# Mutations at the interface of a minibinder and UPF0102 protein J4F98_04005

The surface covered by the binder was rich in arginine and consisted of a helical face, a short neighbouring loop and a tryptophan-bearing tail near the C-terminus. It belonged to the target, UPF0102 protein J4F98_04005 from Acidobacteriota, and the sequence used may be just one domain of that protein.

Target sequence: MSGAEAEQAAADLLRKSGHRIVGRNVDTVGGELDLITMDGDTLCFVEVKARFDPRFGGAAAAVDRRKRSRLVRAAEAYLSDPDRTPLRLGPCRFDVVAATWQPELGEWRFTHYPDAFTVDDTGRRSWL

The binder was a 76-residue miniprotein that laid two helices against this surface.

Starting design: MTEKEKRIKELEIGIDAYLEIMIKSKASMDKINLKNIGKEFSEETRKEYDKYKSIFKKAQKERFKLWEELDDLEAQ

Predicted complex (target, then binder):
Amino acid sequence: MSGAEAEQAAADLLRKSGHRIVGRNVDTVGGELDLITMDGDTLCFVEVKARFDPRFGGAAAAVDRRKRSRLVRAAEAYLSDPDRTPLRLGPCRFDVVAATWQPELGEWRFTHYPDAFTVDDTGRRSWL
Amino acid sequence: MTEKEKRIKELEIGIDAYLEIMIKSKASMDKINLKNIGKEFSEETRKEYDKYKSIFKKAQKERFKLWEELDDLEAQ
């Protein structure tokens, strides 16, 4: 399954859950963001993890420390645009959608992990 | 203190210093916006605003460079 296919499936899952898609494959000076959604009033930065193996722990284990820092930097850059000030002043969180292979069914299952990590988990003072 | 530990401390100091520059330049832009509610910026005011915006963007970019180096160093 390609990364683009995983991302589309993640977007579809989140729409069915009531999210509104705000952005896809957004490039920033801090890095790339896979999906940006609204869950009610909360802005969600969603990382899509293809080929996730749950045997190595939960969603937090799916995004290592370096990747968490990159995501925080990307979110900071995204929210630094003055046109996005209302979003910056509101709540945000970091989510993961992970694809897990189901051998018995021969199919991929996508699981949404809301609030998979926080800015505090990076150990750095943040603009956010 | 090892050379690695010295570099980590230098990076942490720099990351925080650039964050302070970002905070101060944003505060300057906010003051300009507050003074000009309901008005178009004069050319002089627009130049001043853009100066602080450039300072903010440059500080953020430099801060990200240092933060990335810190992550790489801590992964060793």
């Amino acid at each position: 399954m390609s990364g683009a296919e995983a991302e589309q499936a993640a977007a579809d899952l989140l729409r069915k859950s009531g999210h509104r898609i705000v952005g896809r494959n957004v490039d920033t000076v801090g890095g790339e963001l896979d999906l940006i959604t609204m869950d009610g009033d909360t802005l969600c930065f969603v990382e899509v993890k293809a080929r996730f193996d749950p045997r190595f722990g939960g969603a937090a284990a799916a995004v290592d420390r370096r990747k968490r820092s990159r995501l925080v930097r990307a979110a900071e850059a995204y929210l630094s645009d003055p046109d996005r000030t209302p979003l910056r002043l509101g709540p945000c969180r970091f989510d993961v959608v992970a694809a897990t292979w189901q051998p018995e069914l021969g199919e991929w299952r996508f699981t949404h992990y809301p609030d998979a990590f926080t800015v505090d988990d990076t150990g750095r003072r943040s603009w956010l | 203190m090892t050379e690695k530990e010295k570099r980590i401390k230098e990076l942490e100091i720099g990351i925080d210093a650039y964050l302070e520059i970002m905070i101060k330049s944003k505060a300057s832009m906010d003051k300009i916006n507050l003074k000009n509610i309901g008005k178009e910026f004069s050319e002089e005011t627009r130049k001043e605003y853009d100066k602080y915006k450039s300072i903010f963007k440059k500080a953020q970019k430099e801060r990200f460079k240092l933060w990335e180096e810190l992550d790489d160093l801590e992964a060793q």

All structures and binding changes described here were computational predictions, not experimental observations. Each candidate added one mutation to the best design so far, which at first was the starting design.

## Glutamine in place of Leu19

Leu19, on the binder's first helix, rested against Arg125 and Trp127 in the target's tail. With glutamine there, predicted binding was far looser than for the starting design.

Glutamine kept only the tryptophan contact, and binder Glu12 lost its salt bridge to target Arg124. New salt bridges to target Asp83 formed elsewhere but did not compensate. A polar amide probably suited the tail's nonpolar surfaces less well than leucine did.

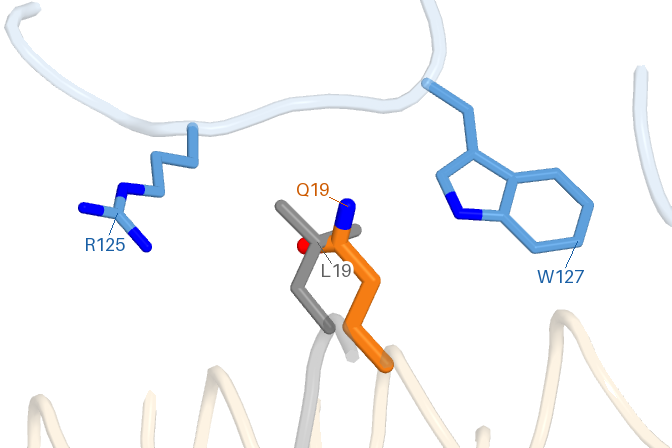
Glutamine (orange) in place of Leu19 (gray), with target Arg125 and Trp127 in blue. Only one of the repeated predictions is pictured each time, with dashes for its possible hydrogen bonds; only those that persist from model to model count as bonds in the text.

## Isoleucine in place of Lys26

Lys26, on the binder's first helix, lay against target Trp127 and near the like charge of target Arg88. Computed binding weakened relative to the best design so far.

Isoleucine touched both residues, and binder Asp30 gained bonds to target Thr85 and Arg88, while contacts with target Ser69, Glu76 and Arg124 were lost. Removing an apparent repulsion was therefore not enough. A long, flexible side chain with a polar tip may have fitted better than a short, branched one.

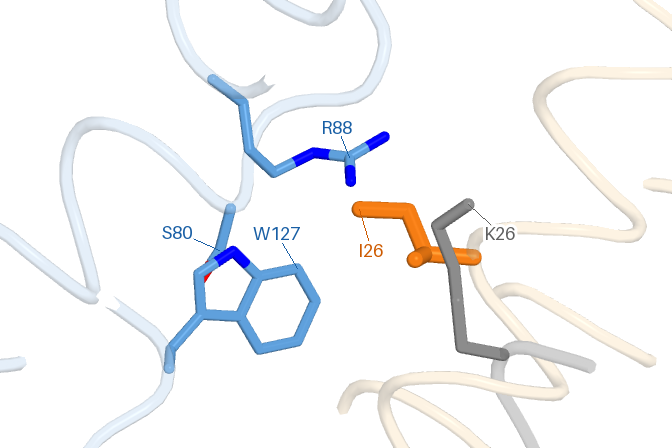
Isoleucine in place of Lys26, with target Ser80, Arg88 and Trp127.

## Leucine in place of Ile23

Ile23, on the binder's first helix, only grazed target Arg125 and Trp127. The leucine form was predicted to grip the target less tightly.

Leucine brushed the tryptophan alone, a difference too small to explain the result.

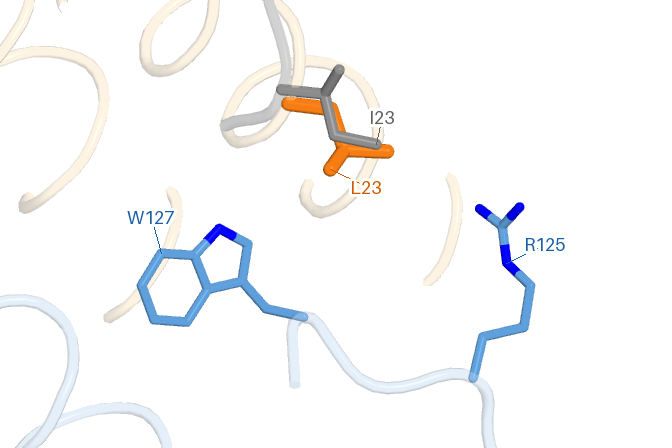
Leucine in place of Ile23, near target Arg125 and Trp127.

## Tyrosine in place of Phe64

Phe64, on the binder's second helix, sat between the target's loop residues Val29 and Gly30 and its helical residues Arg73, Glu76 and Ala77. In predicted binding, the tyrosine candidate was about level with the best design so far, and it was not kept.

Tyrosine preserved most of the packing and hydrogen-bonded to target Glu76 and the backbone of Arg73. It lost target Ala77, and binder Asp71 lost a salt bridge to target Arg65. The shared ring apparently did the work, with no net gain from the hydroxyl.

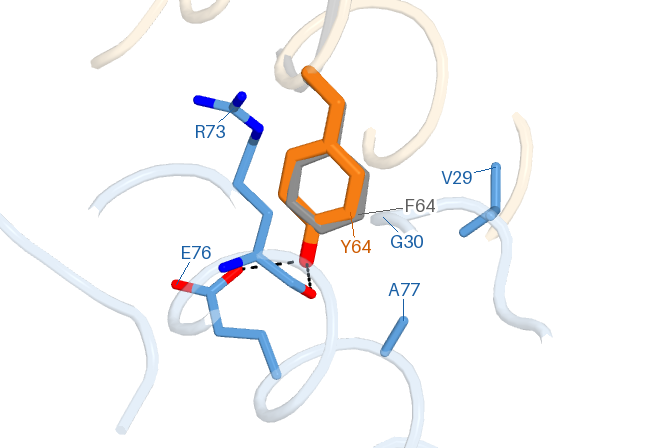
Tyrosine in place of Phe64, among target Val29, Gly30, Arg73, Glu76 and Ala77.

## Histidine in place of Phe64

Histidine offered a different ring where the binder's Phe64 bridged the target's loop and helix. Modelled binding weakened sharply relative to the best design so far.

The binder could not be placed reliably, so no new contacts could be assigned. A smaller, more polar ring plausibly made a poor substitute for the broad hydrophobic face of phenylalanine.

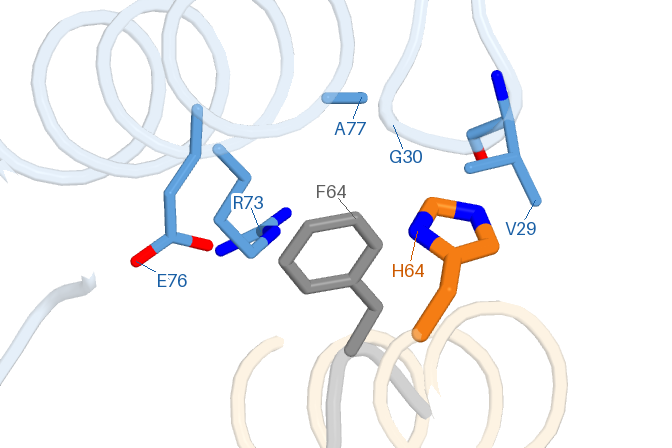
Histidine in place of Phe64, with target Val29, Gly30, Arg73, Glu76 and Ala77.

## Glutamate in place of Arg63

Arg63, on the binder's second helix, formed a salt bridge with target Glu76 and a hydrogen bond to the backbone of target Arg125. The glutamate form was expected to grip far less tightly.

No dependable bound arrangement emerged. Reversing the charge presumably set two carboxylates against each other and removed a hydrogen-bond donor, undoing links to both the target's helix and its tail.

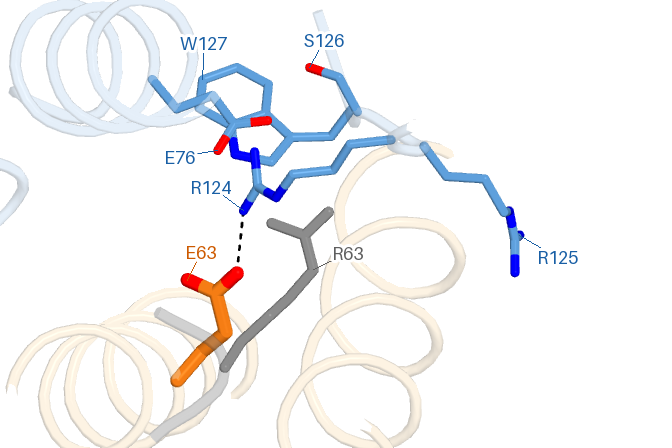
Glutamate in place of Arg63, with target Glu76 and Arg124 through Trp127.

## Glutamine in place of Asp72

Asp72, late in the binder's second helix, paired with target Arg66. Predicted binding with glutamine was looser than for the best design so far.

The neutral amide found no lasting partner. Salt bridges to target Arg65 and Arg124 also disappeared, although others formed with target Asp83. Negative charge seemed useful beside this arginine-rich patch.

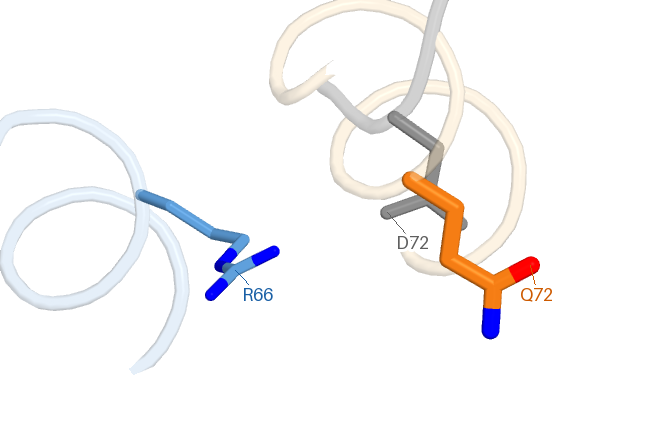
Glutamine in place of Asp72, near target Arg66.

## Tyrosine in place of Lys57

Lys57, on the binder's second helix, had no persistent contact with the target. With tyrosine, computed binding improved greatly, and this candidate became the best design so far.

Tyrosine lay against target Ser80 and hydrogen-bonded to its backbone. On the binder's other helix, Leu19 gained contact with target Ser126, and Ile23 with target Trp127. The rigid ring and its hydroxyl probably extended the interface from a previously idle position. Tyr57 was carried forward.

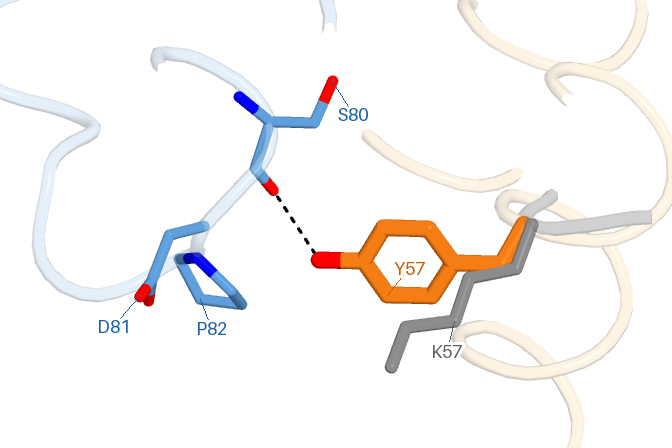
Tyrosine in place of Lys57, beside target Ser80, Asp81 and Pro82.

## Tryptophan in place of Phe56

The adjacent binder residue, Phe56, touched both Ser80 and Trp127 of the target. The tryptophan form was predicted to hold much less tightly than the Tyr57 design.

The new ring contacted only the serine. Binder Leu19 also lost target Ser126, and binder Glu12 lost target Arg124. Since these losses all involved the target's tail, the bulkier ring may have disturbed its seating.

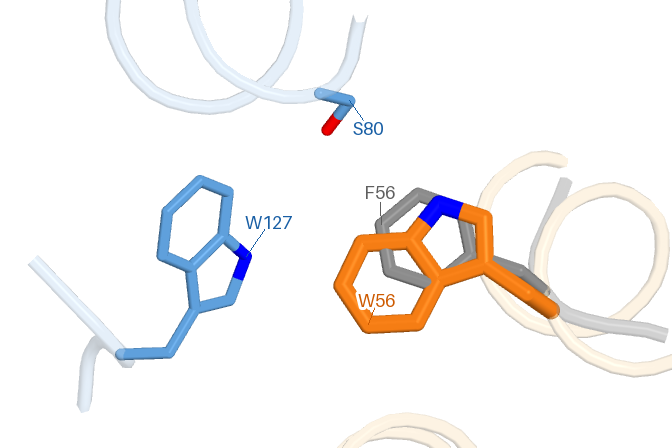
Tryptophan in place of Phe56, with target Ser80 and Trp127.

## Glutamine in place of Leu70

Leu70, on the binder's second helix, leaned on target Arg124. With glutamine, modelled binding was far looser than for the best design so far.

A hydrogen bond to the same arginine replaced the packing, and binder Ile15 now touched that residue too. Arginine has a hydrocarbon stem as well as a charged tip, and covering it with leucine was probably worth more than a hydrogen bond for which water could compete.

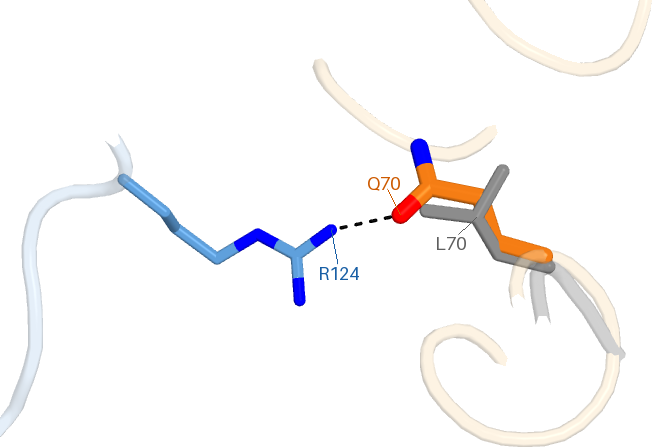
Glutamine in place of Leu70, beside target Arg124.

## Arginine in place of Phe64

This mutation returned to binder Phe64, whose neighbours included target Arg73 and Glu76. Predicted binding fell steeply relative to the best design so far.

The modelled complex was too uncertain to interpret. Although arginine could in principle have paired with the glutamate, it likely sacrificed ring packing while bringing positive charge next to the target's own arginine.

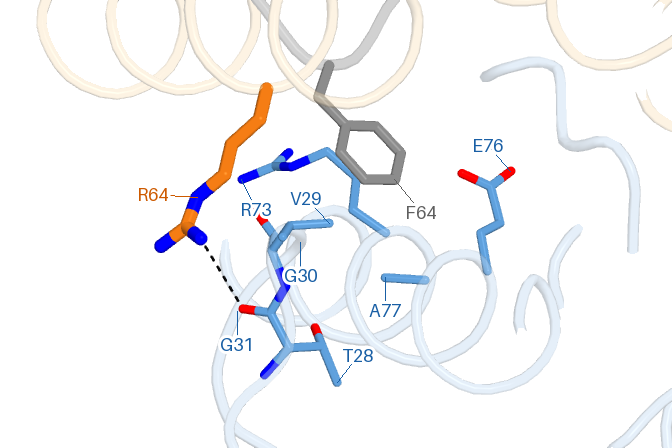
Arginine in place of Phe64, with target Thr28 through Gly31, Arg73, Glu76 and Ala77.

## Arginine in place of Lys26

The binder's Lys26 still rested on target Trp127, close to target Arg88. The arginine form was predicted to grip more tightly and became the best design so far.

Arginine kept the tryptophan contact and added a hydrogen bond to the backbone of target Ser80, although binder Ile23 no longer packed against the tryptophan. The like charge remained nearby, so the gain probably came from the longer reach and extra donors of the guanidinium group. Arg26 was carried forward with Tyr57.

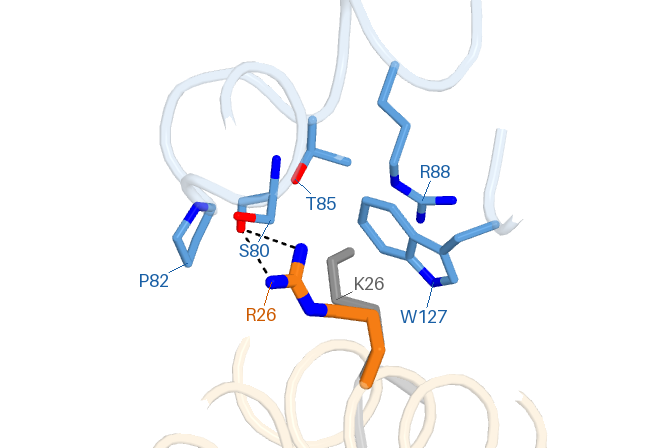
Arginine in place of Lys26, with target Ser80, Pro82, Thr85, Arg88 and Trp127.

## Methionine in place of Phe64

Methionine brought a flexible hydrophobic chain to the site where binder Phe64 spanned target Val29, Gly30, Arg73, Glu76 and Ala77. Expected binding was much looser than for the best design so far.

Of those partners, only Gly30 and Arg73 remained. Binder Met22 and Tyr57 also lost their packing against target Trp127 and Ser80, respectively. Hydrophobicity without a broad, flat shape appeared insufficient here.

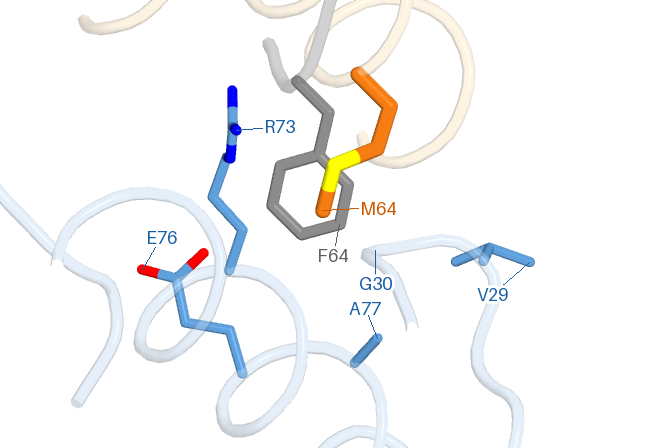
Methionine in place of Phe64, among target Val29, Gly30, Arg73, Glu76 and Ala77.

## Alanine in place of Leu19

By now, binder Leu19 covered target Arg125, Ser126 and Trp127. With alanine, computed binding weakened greatly relative to the best design so far.

The methyl group reached only the arginine. Binder Asp16 and Ile23 picked up contacts with the tail, but binder Arg26 lost its hydrogen bond to target Ser80. Together with the glutamine result, this suggested that the position needed both bulk and nonpolar character.

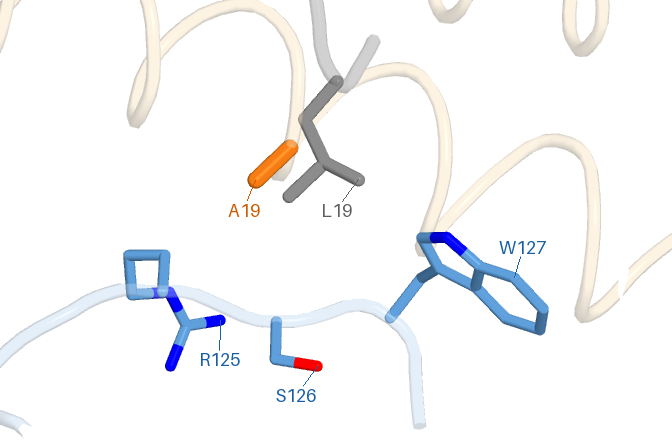
Alanine in place of Leu19, with target Arg125, Ser126 and Trp127.

## Serine in place of Glu20

Glu20, on the binder's first helix, made a salt bridge with target Arg125. The serine form was predicted to grip about as tightly as the best design so far, and it was not adopted.

Serine made no stable contact, and binder Ala75 lost touch with target Arg66. The salt bridge evidently contributed little, perhaps because water solvated the separate charges almost as well.

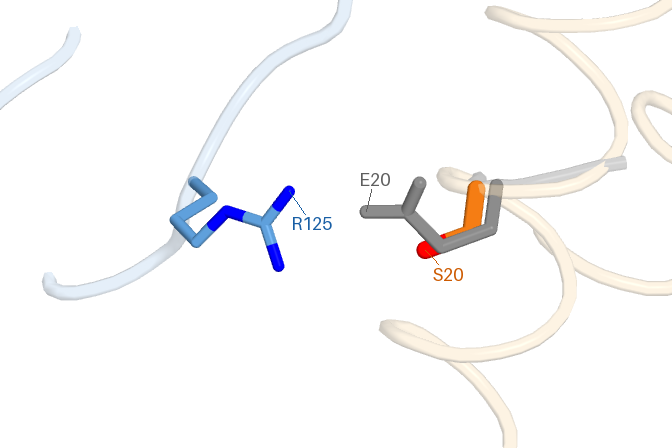
Serine in place of Glu20, near target Arg125.

## Leucine in place of Phe64

Leucine put a branched aliphatic group where binder Phe64 joined the target's loop and helix. Predicted binding was far looser than for the best design so far.

Leucine reached target Val29, Gly30 and Arg73 but missed Glu76 and Ala77. Binder Trp67 lost target Ser69 and Val72, and binder Met22 lost target Trp127. As with methionine, an underfilled site seemed to loosen packing elsewhere.

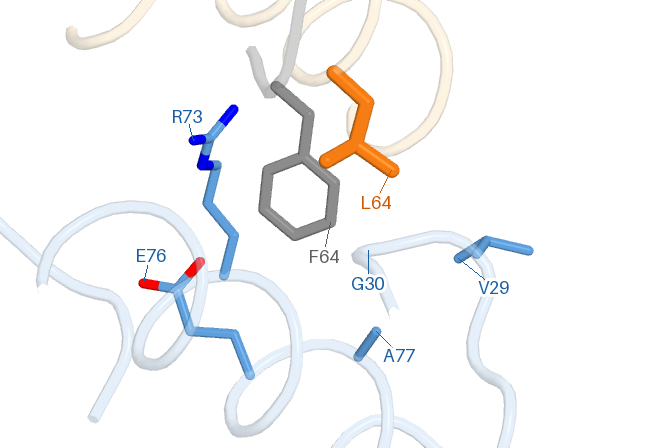
Leucine in place of Phe64, among target Val29, Gly30, Arg73, Glu76 and Ala77.

## The final design

The best design overall carried arginine in place of Lys26 and tyrosine in place of Lys57. It was predicted to bind far better than the starting design, and its interface was modelled with confidence.

Final sequence: MTEKEKRIKELEIGIDAYLEIMIKSRASMDKINLKNIGKEFSEETRKEYDKYKSIFYKAQKERFKLWEELDDLEAQ

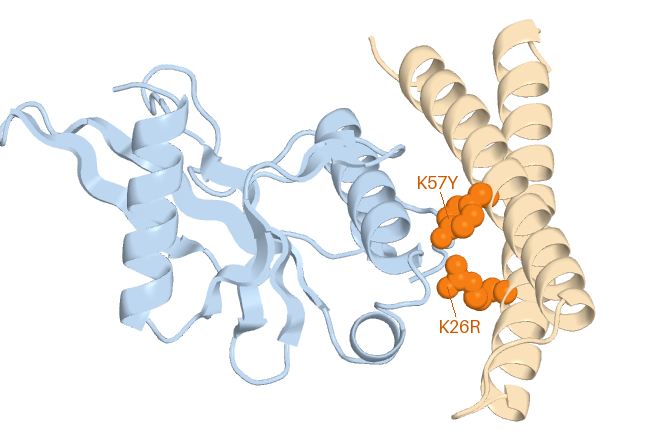
The final complex, with the target in pale blue, the binder in pale orange and the changed side chains, Arg26 and Tyr57, as orange spheres.

## What this target wanted from a binder

The predictions favored a six-membered aromatic ring at binder position 64, between the target's loop and helix. Phenylalanine and tyrosine served about equally, whereas histidine, arginine, methionine and leucine all fared far worse. Along the target's tail, they favored well-fitted hydrophobic side chains, namely binder Leu19, Phe56 and Leu70. The changes to avoid were a polar amide at 19 or 70, a very small residue at 19 and a larger ring at 56. Binder Trp67 also packed broadly, but its contribution was never tested.

The value of charge depended on position. The predictions strongly preferred binder Arg63 to glutamate and were indifferent to the loss of binder Glu20. They also preferred binder Asp72 to glutamine, although its salt bridge was absent from the final interface.

Both predicted gains came from long side chains that combined packing with a hydrogen bond to the backbone of target Ser80. The favored binder kept its hydrophobic contacts and reached that backbone with tyrosine at position 57 and arginine at position 26.